User: The target is a DUF3802 family protein, or possibly one domain of it: MTPAKISDACTEFLSLIEVLDDAYWEASTIPNKDTIYDVLSVFQQEAAELNKLSIQDHHYPYEMITEGIRQVSPKLHRLQASVSQVVERTQTQVRLRQLLKNVMLIIEQQANRWSSHE

The starting design is an antibody Fv: VH: QVQLQQSGPRLVRPSQTLSLTCAISGDSVTNFNVWWSWIRQSPSRGLEWLGRTLVAFGALNDYAVSVKSRITVNPDTSRNQFTLQLNSVTPEDTALYYCARVPLIGIPGIGRYFEYWGQGTLVTVSS VL: QSALTQPASVSGSPGQSITISCTGTSSDFGVRTPANWYQQHPDKAPKVLLYETSKRASGVSSRFSGSKSGNTASLTISGLQAEDQADYHCSSKNVDVPGVFGGGTKLTVL

The predicted pose of the binder on its target:
């Protein structure tokens, strides 16, 4: 399986950021908002670092930049497991589940590559 | 301070392409934290979002269903501007057209409001 | 029909307080979704007035306040002044549409 390109990762991360913002507002409790924000802030930081790369680099393989993104997989799994409890609107739930699946594929492929080279 | 300055023709004939330009000062069209949007206003439909672009290693574009077969929004990084093209116009496309800046990345509330607006361009579609 | 319903017009006298309502028509829409408000004077572009339901944009007078209860958002203008005469638009978004607008309310200051 080929690693995601920088452009593909950026597209998925930006889409996830926007849906997580919707989910944050929809969450009815502070713990649920905190759960969403913990993931949201990680991807905002990674996206900010991706923004510093040259436009000509979009074809190169994506590699994790921030420490937060390297440690995000457990948070993604917890959020995915709790989508129906955290996110009130069905429309937002459906979109968030799809984006979490896409992003987890990108993130966990990076972790598996690192582990296999040890 | 961010300013959006629009230009383009005010009269377009039916079946032709409407083309408008929004020049940006005080920010960059390549700003990764911002959607650049087009909105129009008519008496029959009020304010109507048309489409948006974000520069992230290429243009990410998003278009309203009502126009998606006819619309293109393009950033122009060399001139720090973005454009609207609407093909095959009819008199129902007569409206005031606005460009707008929408923040994407930040504290909660990302992408929820049209922060800065261009001055507007009345486009009339008539023979 | 618009997804957000506003009264077509409201009026008030200088010094009074007035409230403009904005109601979503879907139970999935508007329960916790924040509302935005734009002020539009004649022949001018809209200008953001309130975002996140109640936060005032830079330079907006504290006479403008906002709230939301269930699927109804409210814009309140206290101490009404002649320059407040304008059109007022509410808006929101959902995951598919970044800008959903109400039909607008014309405020007349008598």
């Amino acid at each position: 399986m080929t690693p995601a390109k920088i452009s593909d990762a950026c597209t998925e991360f930006l889409s996830l950021i926007e849906v997580l913002d919707d989910a944050y507002w929809e969450a009815s409790t502070i713990p649920n908002k905190d759960t969403i924000y913990d993931v949201l802030s990680v991807f905002q930081q990674e996206a900010a670092e991706l923004n510093k790369l040259s436009i000509q680099d979009h074809h190169y393989p994506y590699e994790m930049i921030t420490e937060g993104i390297r440690q995000v997989s457990p948070k993604l799994h917890r959020l995915q497991a709790s989508v129906s409890q955290v996110v009130e609107r069905t429309q937002t739930q459906v979109r968030l589940r799809q984006l979490l699946k896409n992003v987890m594929l990108i993130i966990e492929q990076q972790a598996n590559r690192w582990s296999s080279h040890e | 301070q961010v300013q959006l300055q629009q230009s383009g023709p005010r009269l377009v004939r039916p079946s032709q392409t409407l083309s408008l330009t929004c020049a940006i000062s005080g920010d960059s069209v390549t700003n990764f934290n911002v959607w650049w949007s087009w909105i129009r206003q008519s008496p029959s439909r009020g304010l109507e979002w048309l489409g948006r672009t974000l520069v992230a290693f290429g243009a990410l574009n998003d278009y309203a269903v009502s126009v998606k077969s006819r619309i293109t929004v393009n950033p122009d990084t060399s001139r720090n501007q973005f454009t609207l093209q609407l093909n095959s116009v009819t008199p129902e496309d007569t409206a005031l057209y606005y460009c707008a800046r929408v923040p994407l990345i930040g504290i909660p509330g990302i992408g929820r409001y049209f922060e800065y607006w261009g001055q507007g361009t009345l486009v009339t579609v008539s023979s | 029909q618009s997804a957000l319903t506003q009264p077509a017009s409201v009026s008030g006298s200088p010094g009074q307080s007035i409230t403009i309502s904005c109601t979503g028509t879907s139970s999935d829409f508007g329960v916790r979704t924040p509302a935005n408000w734009y002020q539009q004077h004649p022949d001018k572009a809209p200008k953001v007035l309130l975002y996140e339901t109640s936060k005032r944009a830079s330079g907006v007078s504290s006479r403008f306040s906002g709230s939301k209860s269930g699927n109804t958002a409210s814009l309140t203008i206290s101490g009404l002044q002649a320059e407040d005469q304008a059109d007022y638009h509410c808006s929101s978004k959902n995951v598919d549409v970044p800008g959903v607008f109400g039909g607008g309310t014309k405020l007349t200051v008598l």

How does it sit on the target?

Reply: All structures and binding outcomes here are computed, not measured. HC and LC mark the binder's heavy and light chains, each numbered sequentially; residues without either label belong to the target.

The Fv covers a mostly helical surface. At one end, HC Phe32 and HC Phe57 lie around target Cys10, and HC Leu60 rests on Thr11. In the acidic middle, HC Arg52 forms a salt bridge with Glu18, HC Arg112 with Asp21 and Asp22, and LC Lys93 with Asp22. Further along, LC Pro34 and LC Glu52 meet Trp25, while LC Arg32 reaches Glu88.

User: Does the HC Leu60→Ile variant bind less well than the starting design?

Reply: No, it is predicted to bind better. This CDR-H2 residue rests against target Thr11 before and after, while LC Val95 loses contact with Thr92. Isoleucine branches closer to the backbone and may fit the threonine better, though the contacts don't explain the gain. This variant becomes the parent, the best design so far, on which the next trial builds.

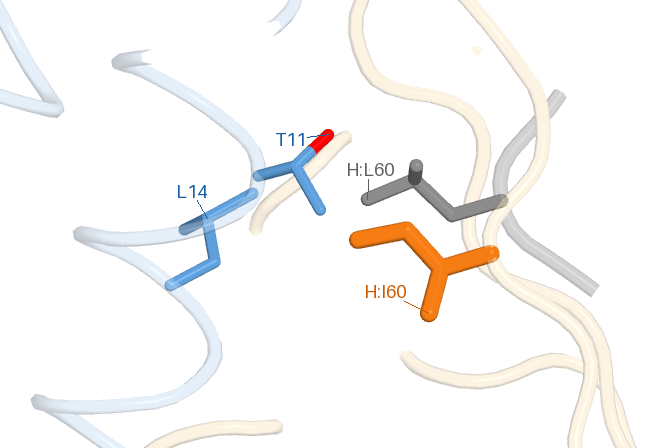
HC Leu60→Ile is shown with the old side chain in gray, the new one in orange, and target Thr11 and Leu14 in blue. Dashes in these pictures mark polar contacts in a single prediction; only those that persist from model to model count as bonds in the text.

User: Does HC Phe32→Leu, in CDR-H1, improve affinity?

Reply: No, predicted affinity drops. The phenylalanine lies against target Cys10, Leu14, Ala47 and Asn51, whereas leucine keeps only Asn51. The broad ring probably covers this largely nonpolar patch better, and it stays.

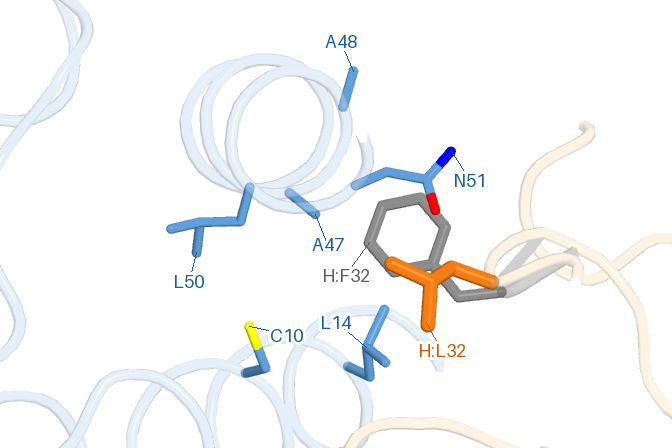
HC Phe32→Leu is shown with target Cys10, Leu14, Ala47 and Asn51.

User: Does HC Phe57→Ser, in CDR-H2, compromise binding relative to the parent?

Reply: Yes, it compromises modelled binding. The ring touches target Ile6, Ser7, Cys10, Ile55 and His58, and serine retains just Ser7 and His58. A small polar group may offer too little in return for the lost nonpolar contacts. The parent is unchanged.

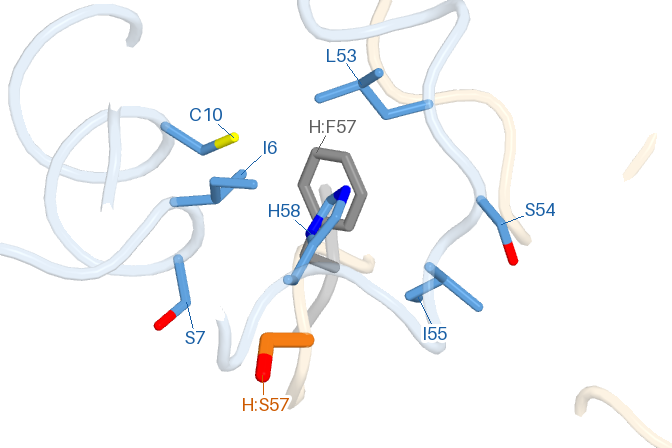
HC Phe57→Ser is shown with target Ile6, Ser7, Cys10, Ile55 and His58.

User: Does HC Gly106→Lys, in CDR-H3, disrupt association with the target?

Reply: Yes, association is predicted to be severely disrupted. In this parent the glycine has no stable target contact, and lysine only grazes Gln44. Meanwhile, HC Arg112 loses its salt bridge to Asp22, and HC Phe32 leaves Ala47. The loop may need glycine's small size or backbone freedom, so the cost could be indirect. Glycine stays.

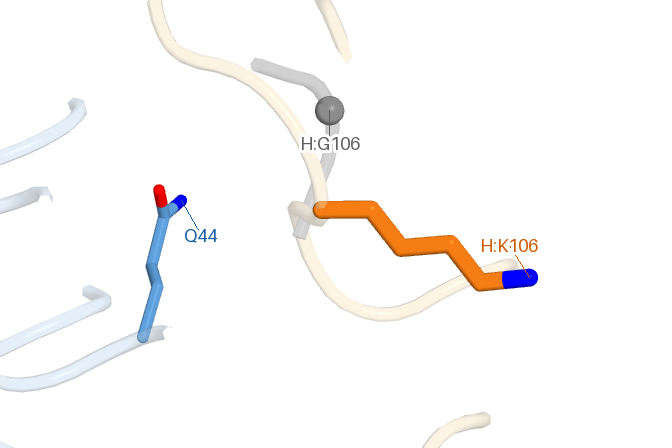
HC Gly106→Lys is shown near target Gln44, with the old binder laid onto the new pose.

User: In which direction do HC Phe32→Tyr and HC Ile105→Thr together push binding?

Reply: Sharply downward, in the prediction. Tyrosine keeps target Asn51 but loses Cys10, Leu14 and Ala47, and in CDR-H3 the threonine gives up isoleucine's contact with Ile17. HC Phe57 also loses part of its patch. Both mutations put a hydroxyl near nonpolar surface, which may be the trouble, but their effects can't be separated. Neither is kept.

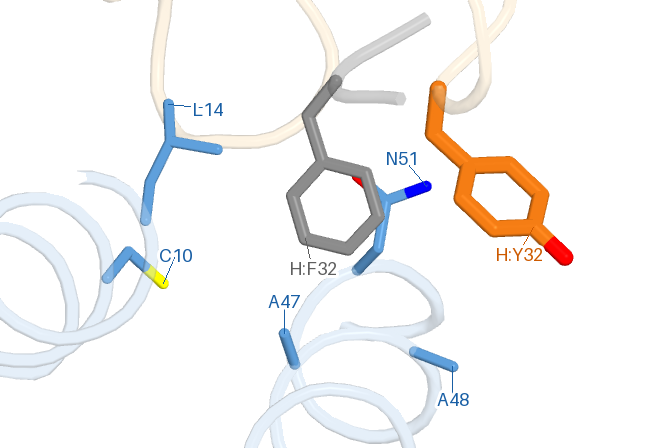
HC Phe32→Tyr is shown with target Cys10, Leu14, Ala47 and Asn51.

User: After HC Gly106→Val, does the binder hold the target more or less avidly?

Reply: Less avidly, as modelled. Valine gains a backbone hydrogen bond to target Gln44, yet the salt bridge from HC Arg112 to Asp22 disappears again, along with LC Arg32's hydrogen bond to the Ala27 backbone. Since a neutral side chain also hurts, lysine's charge is probably not the whole problem. The parent stands.

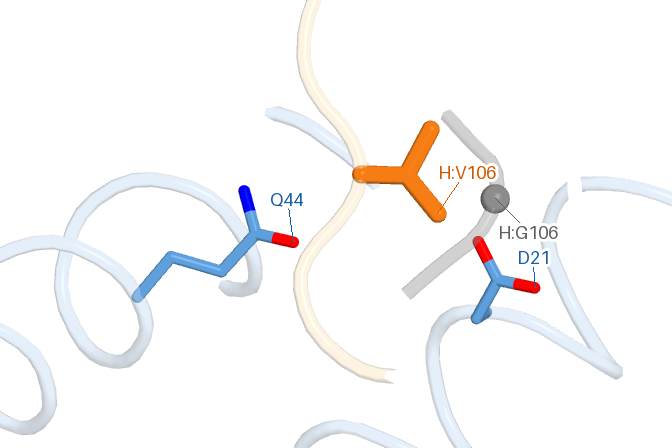
HC Gly106→Val is shown with target Asp21 and Gln44.

User: Does the HC Leu104→Ser variant bind less well than the parent?

Reply: Yes, it is expected to bind less well. This CDR-H3 leucine lies against target Leu14 and Glu18, while serine makes no lasting contact. Serine seems too short and polar to cover the target's leucine and the carbon stem of its glutamate. The mutation is dropped.

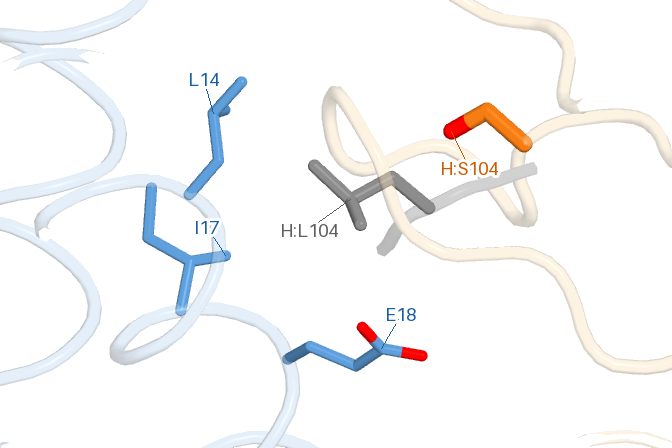
HC Leu104→Ser is shown with target Leu14, Ile17 and Glu18.

User: Does combining HC Gly111→Glu with LC Arg32→Lys improve affinity?

Reply: No, computed affinity drops steeply. In CDR-H3, the glycine brushes target Trp25, and glutamate finds no stable partner. In CDR-L1, arginine lies along Glu26, Ala27 and Ser28 and hydrogen-bonds to the Ala27 backbone. Lysine keeps only Glu26 of these, though it pairs with Glu88 and sheds a close approach to the like-charged target Lys33. Either the lost contacts or an added acid near an acidic surface could be responsible. Neither mutation carries forward.

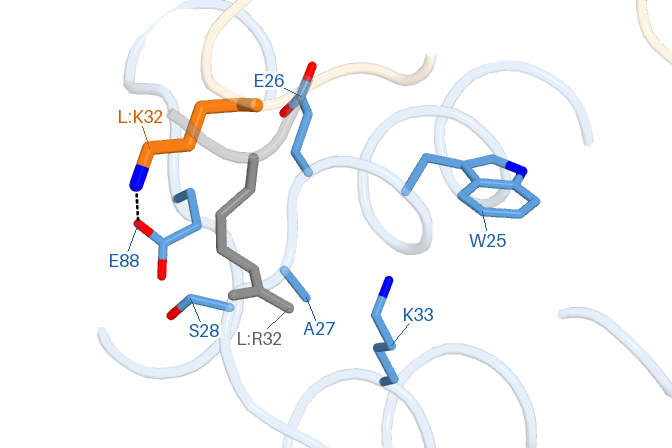
LC Arg32→Lys is shown with target Glu26, Ala27, Ser28, Lys33 and Glu88.

User: Does HC Phe57→Ala compromise binding relative to the parent?

Reply: No, it's a predicted improvement. Alanine gives up target Ile6, Ser7 and Ile55, but keeps Cys10 and His58 and adds a backbone hydrogen bond to Asn51. Elsewhere, HC Ile60 reaches Leu14, and the backbones of LC Val31 and LC Arg32 bond to Glu88, although HC Phe32 leaves Cys10, Leu14 and Ala47.

Smallness alone can't explain this, because serine fares worse. A small nonpolar group may let the loop settle while still suiting Cys10. The new parent carries HC Ala57 and HC Ile60.

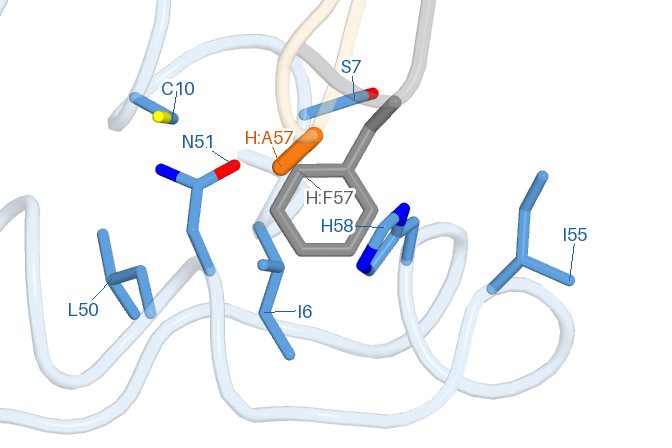
HC Phe57→Ala is shown with target Ile6, Cys10, Asn51, Ile55 and His58.

User: Do HC Gly109→Met and LC Val95→Glu together disrupt association?

Reply: Yes, modelled association is badly disrupted. In CDR-H3, glycine only skims target Asp21 and Trp25, whereas methionine lies against Trp25 and Tyr37. In CDR-L3, valine's contacts with Val19, Asp22, Gln91, Thr92 and Arg95 give way to a salt bridge with Arg89. The binder shifts, gaining some CDR-H1 contacts but losing HC Trp35's hold on Glu18. The gains apparently fail to repay the losses, though neither mutation can be singled out. Both are dropped.

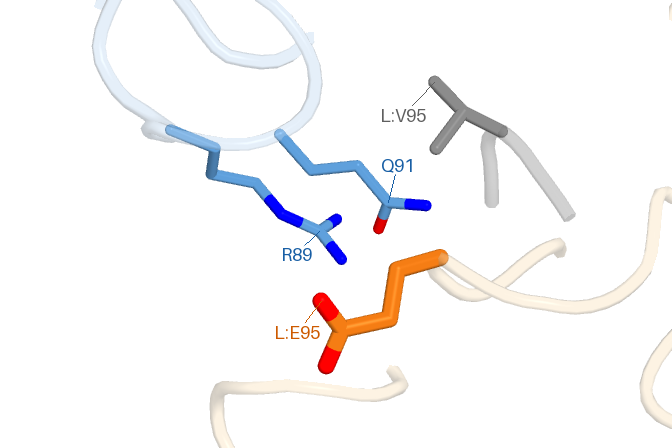
LC Val95→Glu is shown with target Arg89 and Gln91, with the old binder laid onto the new pose.

User: In which direction does HC Gly58→Ser, in CDR-H2, push binding?

Reply: Far downward, by prediction. Glycine lightly touches target Ser7 and Thr11, and serine only grazes Thr11. Next door, HC Ala57 loses its backbone hydrogen bond to Asn51, although LC Arg32 gains a salt bridge with Glu88. Glycine may permit the loop shape that positions its neighbour. The parent keeps it.

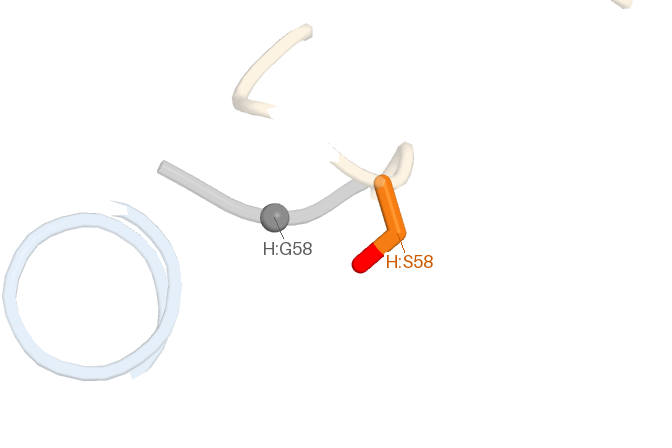
HC Gly58→Ser is shown with the old binder laid onto the new pose.

User: After HC Ala57→Gly and HC Pro108→Gly, is the target bound more or less avidly?

Reply: Less avidly, the prediction suggests. HC Gly57 loses alanine's contact with target Cys10 and its bond to Asn51, merely brushing Ile55 and His58. In CDR-H3, HC Gly108 loses proline's contacts with Tyr37 and Leu40. Both mutations remove nonpolar surface and may loosen their loops, but their shares are unknown. The parent stays as it is.

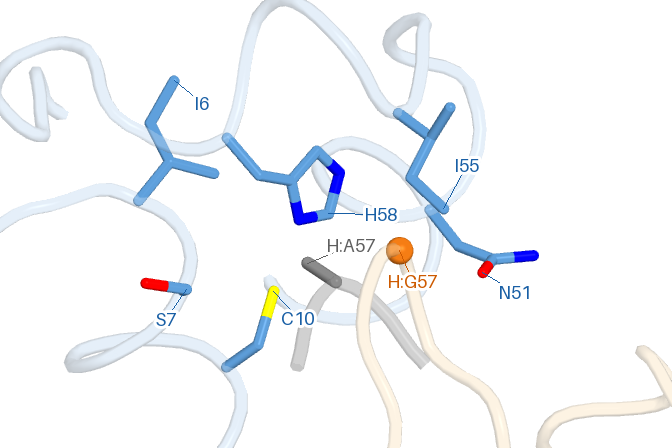
HC Ala57→Gly is shown with target Cys10, Asn51, Ile55 and His58.

User: Does the variant with HC Ala59→Ser and HC Pro108→Thr bind less well than the parent?

Reply: No, it is computed to bind better. In CDR-H2, serine grazes target Thr11 just as alanine does. Threonine gives up proline's contacts with Tyr37 and Leu40 and only skims Gln44. The gains appear nearby: the backbones of HC Gly106 and HC Ile107 hydrogen-bond to Asp21, and HC Ile107 meets Tyr24. HC Asp62 also no longer sits close to the like-charged Glu18, though HC Ile60 loses Leu14.

Replacing the rigid proline may let CDR-H3 settle against Asp21, but neither mutation is tested alone. Both join the parent.

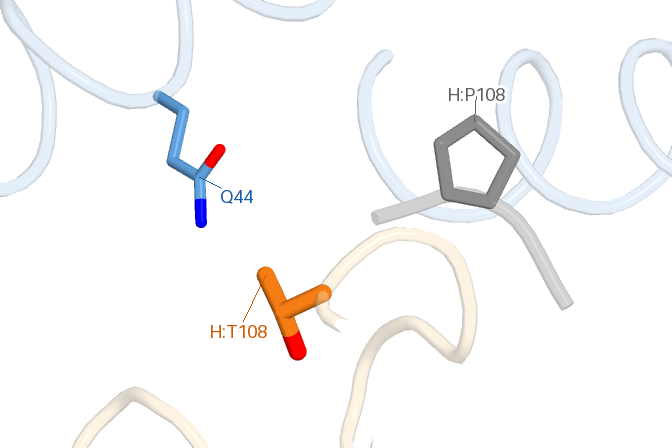
HC Pro108→Thr is shown near target Gln44, with the old binder laid onto the new pose.

User: Do HC Ile60→Val and HC Thr108→Ser together improve affinity?

Reply: No, predicted affinity falls. Valine rests on target Thr11 as isoleucine does, serine loses threonine's faint touch on Gln44, and HC Ser59 gains a backbone hydrogen bond to Thr11. Each mutation trims a methyl group, but the contacts don't account for the decline. Neither is kept.

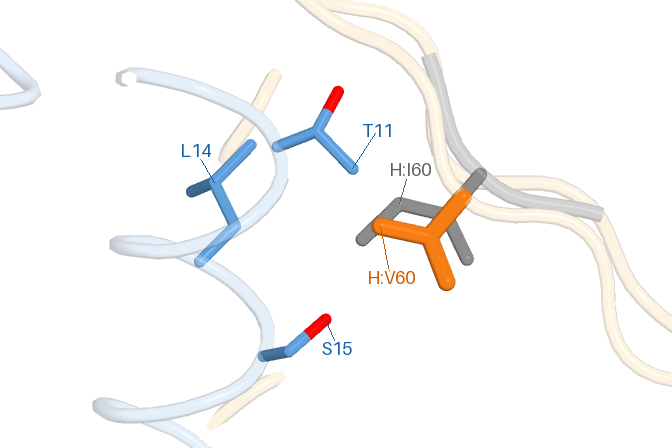
HC Ile60→Val is shown with target Thr11, Leu14 and Ser15.

User: Does HC Gly106→Tyr compromise binding relative to the parent?

Reply: Yes, it greatly compromises predicted binding. Tyrosine lies against target Ile17, Asp21 and Gln44, but glycine's backbone hydrogen bond to Asp21 is gone, and HC Trp35 and HC Leu104 both lose Glu18. As with lysine and valine, making room for a side chain seems to disturb the binder's grip on the acidic stretch. Glycine stays.

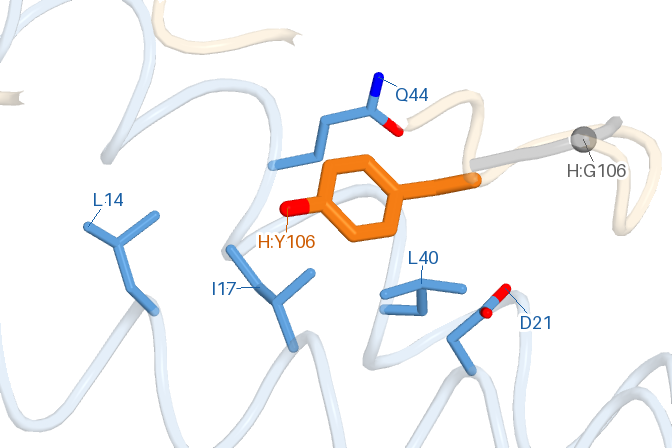
HC Gly106→Tyr is shown with target Ile17, Asp21 and Gln44, with the old binder laid onto the new pose.

User: Do HC Arg112→Glu and LC Lys55→Arg together disrupt association?

Reply: Yes, computed association is strongly disrupted. In the parent, the CDR-H3 arginine forms salt bridges with target Asp21 and Asp22, while the CDR-L2 lysine has no stable target contact. The variant can't be placed reliably, so its contacts are unknown. Repulsion between glutamate and the aspartates is a plausible cause, though this trial doesn't isolate it. Both mutations are dropped.

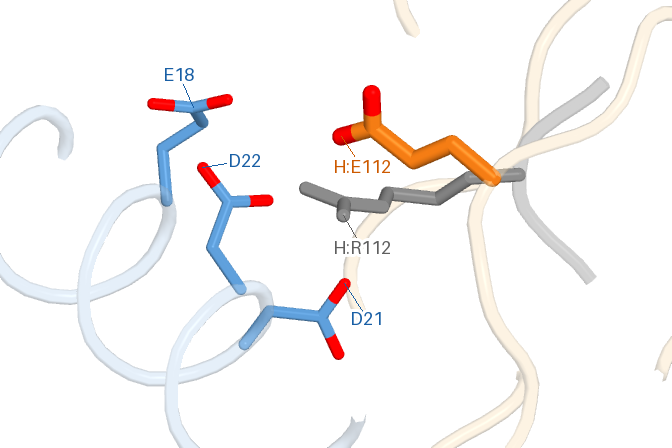
HC Arg112→Glu is shown with target Glu18, Asp21 and Asp22.

User: Which design comes out best overall?

Reply: The one carrying HC Phe57→Ala, HC Ala59→Ser, HC Leu60→Ile and HC Pro108→Thr. It is predicted to bind far better than the start, and its interface is modelled with confidence.

Its sequence is: VH: QVQLQQSGPRLVRPSQTLSLTCAISGDSVTNFNVWWSWIRQSPSRGLEWLGRTLVAAGSINDYAVSVKSRITVNPDTSRNQFTLQLNSVTPEDTALYYCARVPLIGITGIGRYFEYWGQGTLVTVSS VL: QSALTQPASVSGSPGQSITISCTGTSSDFGVRTPANWYQQHPDKAPKVLLYETSKRASGVSSRFSGSKSGNTASLTISGLQAEDQADYHCSSKNVDVPGVFGGGTKLTVL

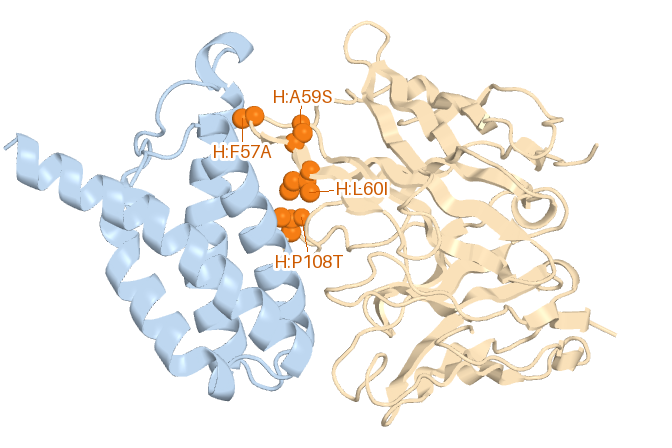
The whole final complex is shown with the target in pale blue, the binder in pale orange, and side chains that differ from the start as orange spheres.

User: What does this target want from a binder?

Reply: The predictions favor positive charges and hydrogen-bond donors facing target Glu18, Asp21 and Asp22. HC Arg52, HC Arg112 and LC Lys93 supply the salt bridges, supported by hydrogen bonds from HC Trp35 and the backbones of HC Gly106 and HC Ile107.

Around that centre, they favor nonpolar side chains of the appropriate size: aromatic HC Phe32 by Ala47, Ala48 and Asn51, small HC Ala57 at Cys10 and His58, branched HC Ile60 on Thr11, and HC Leu104 and HC Ile105 along Glu18 and Ile17. LC Pro34 and LC Glu52 cover Trp25, LC Arg32 lies along Glu26 and Ser28, and LC Val95 meets Gln91, Thr92 and Arg95. HC Ser59 and HC Thr108 are favored as a pair.

They disfavor replacing HC Gly58 or HC Gly106, swapping HC Phe32 for leucine, or putting serine in place of HC Ala57 or HC Leu104. New glutamates near the acidic stretch also look risky, though that evidence comes only from paired mutations. Above all, the predictions favor loop shapes that preserve the surrounding contacts, even where a larger side chain would touch more of the target.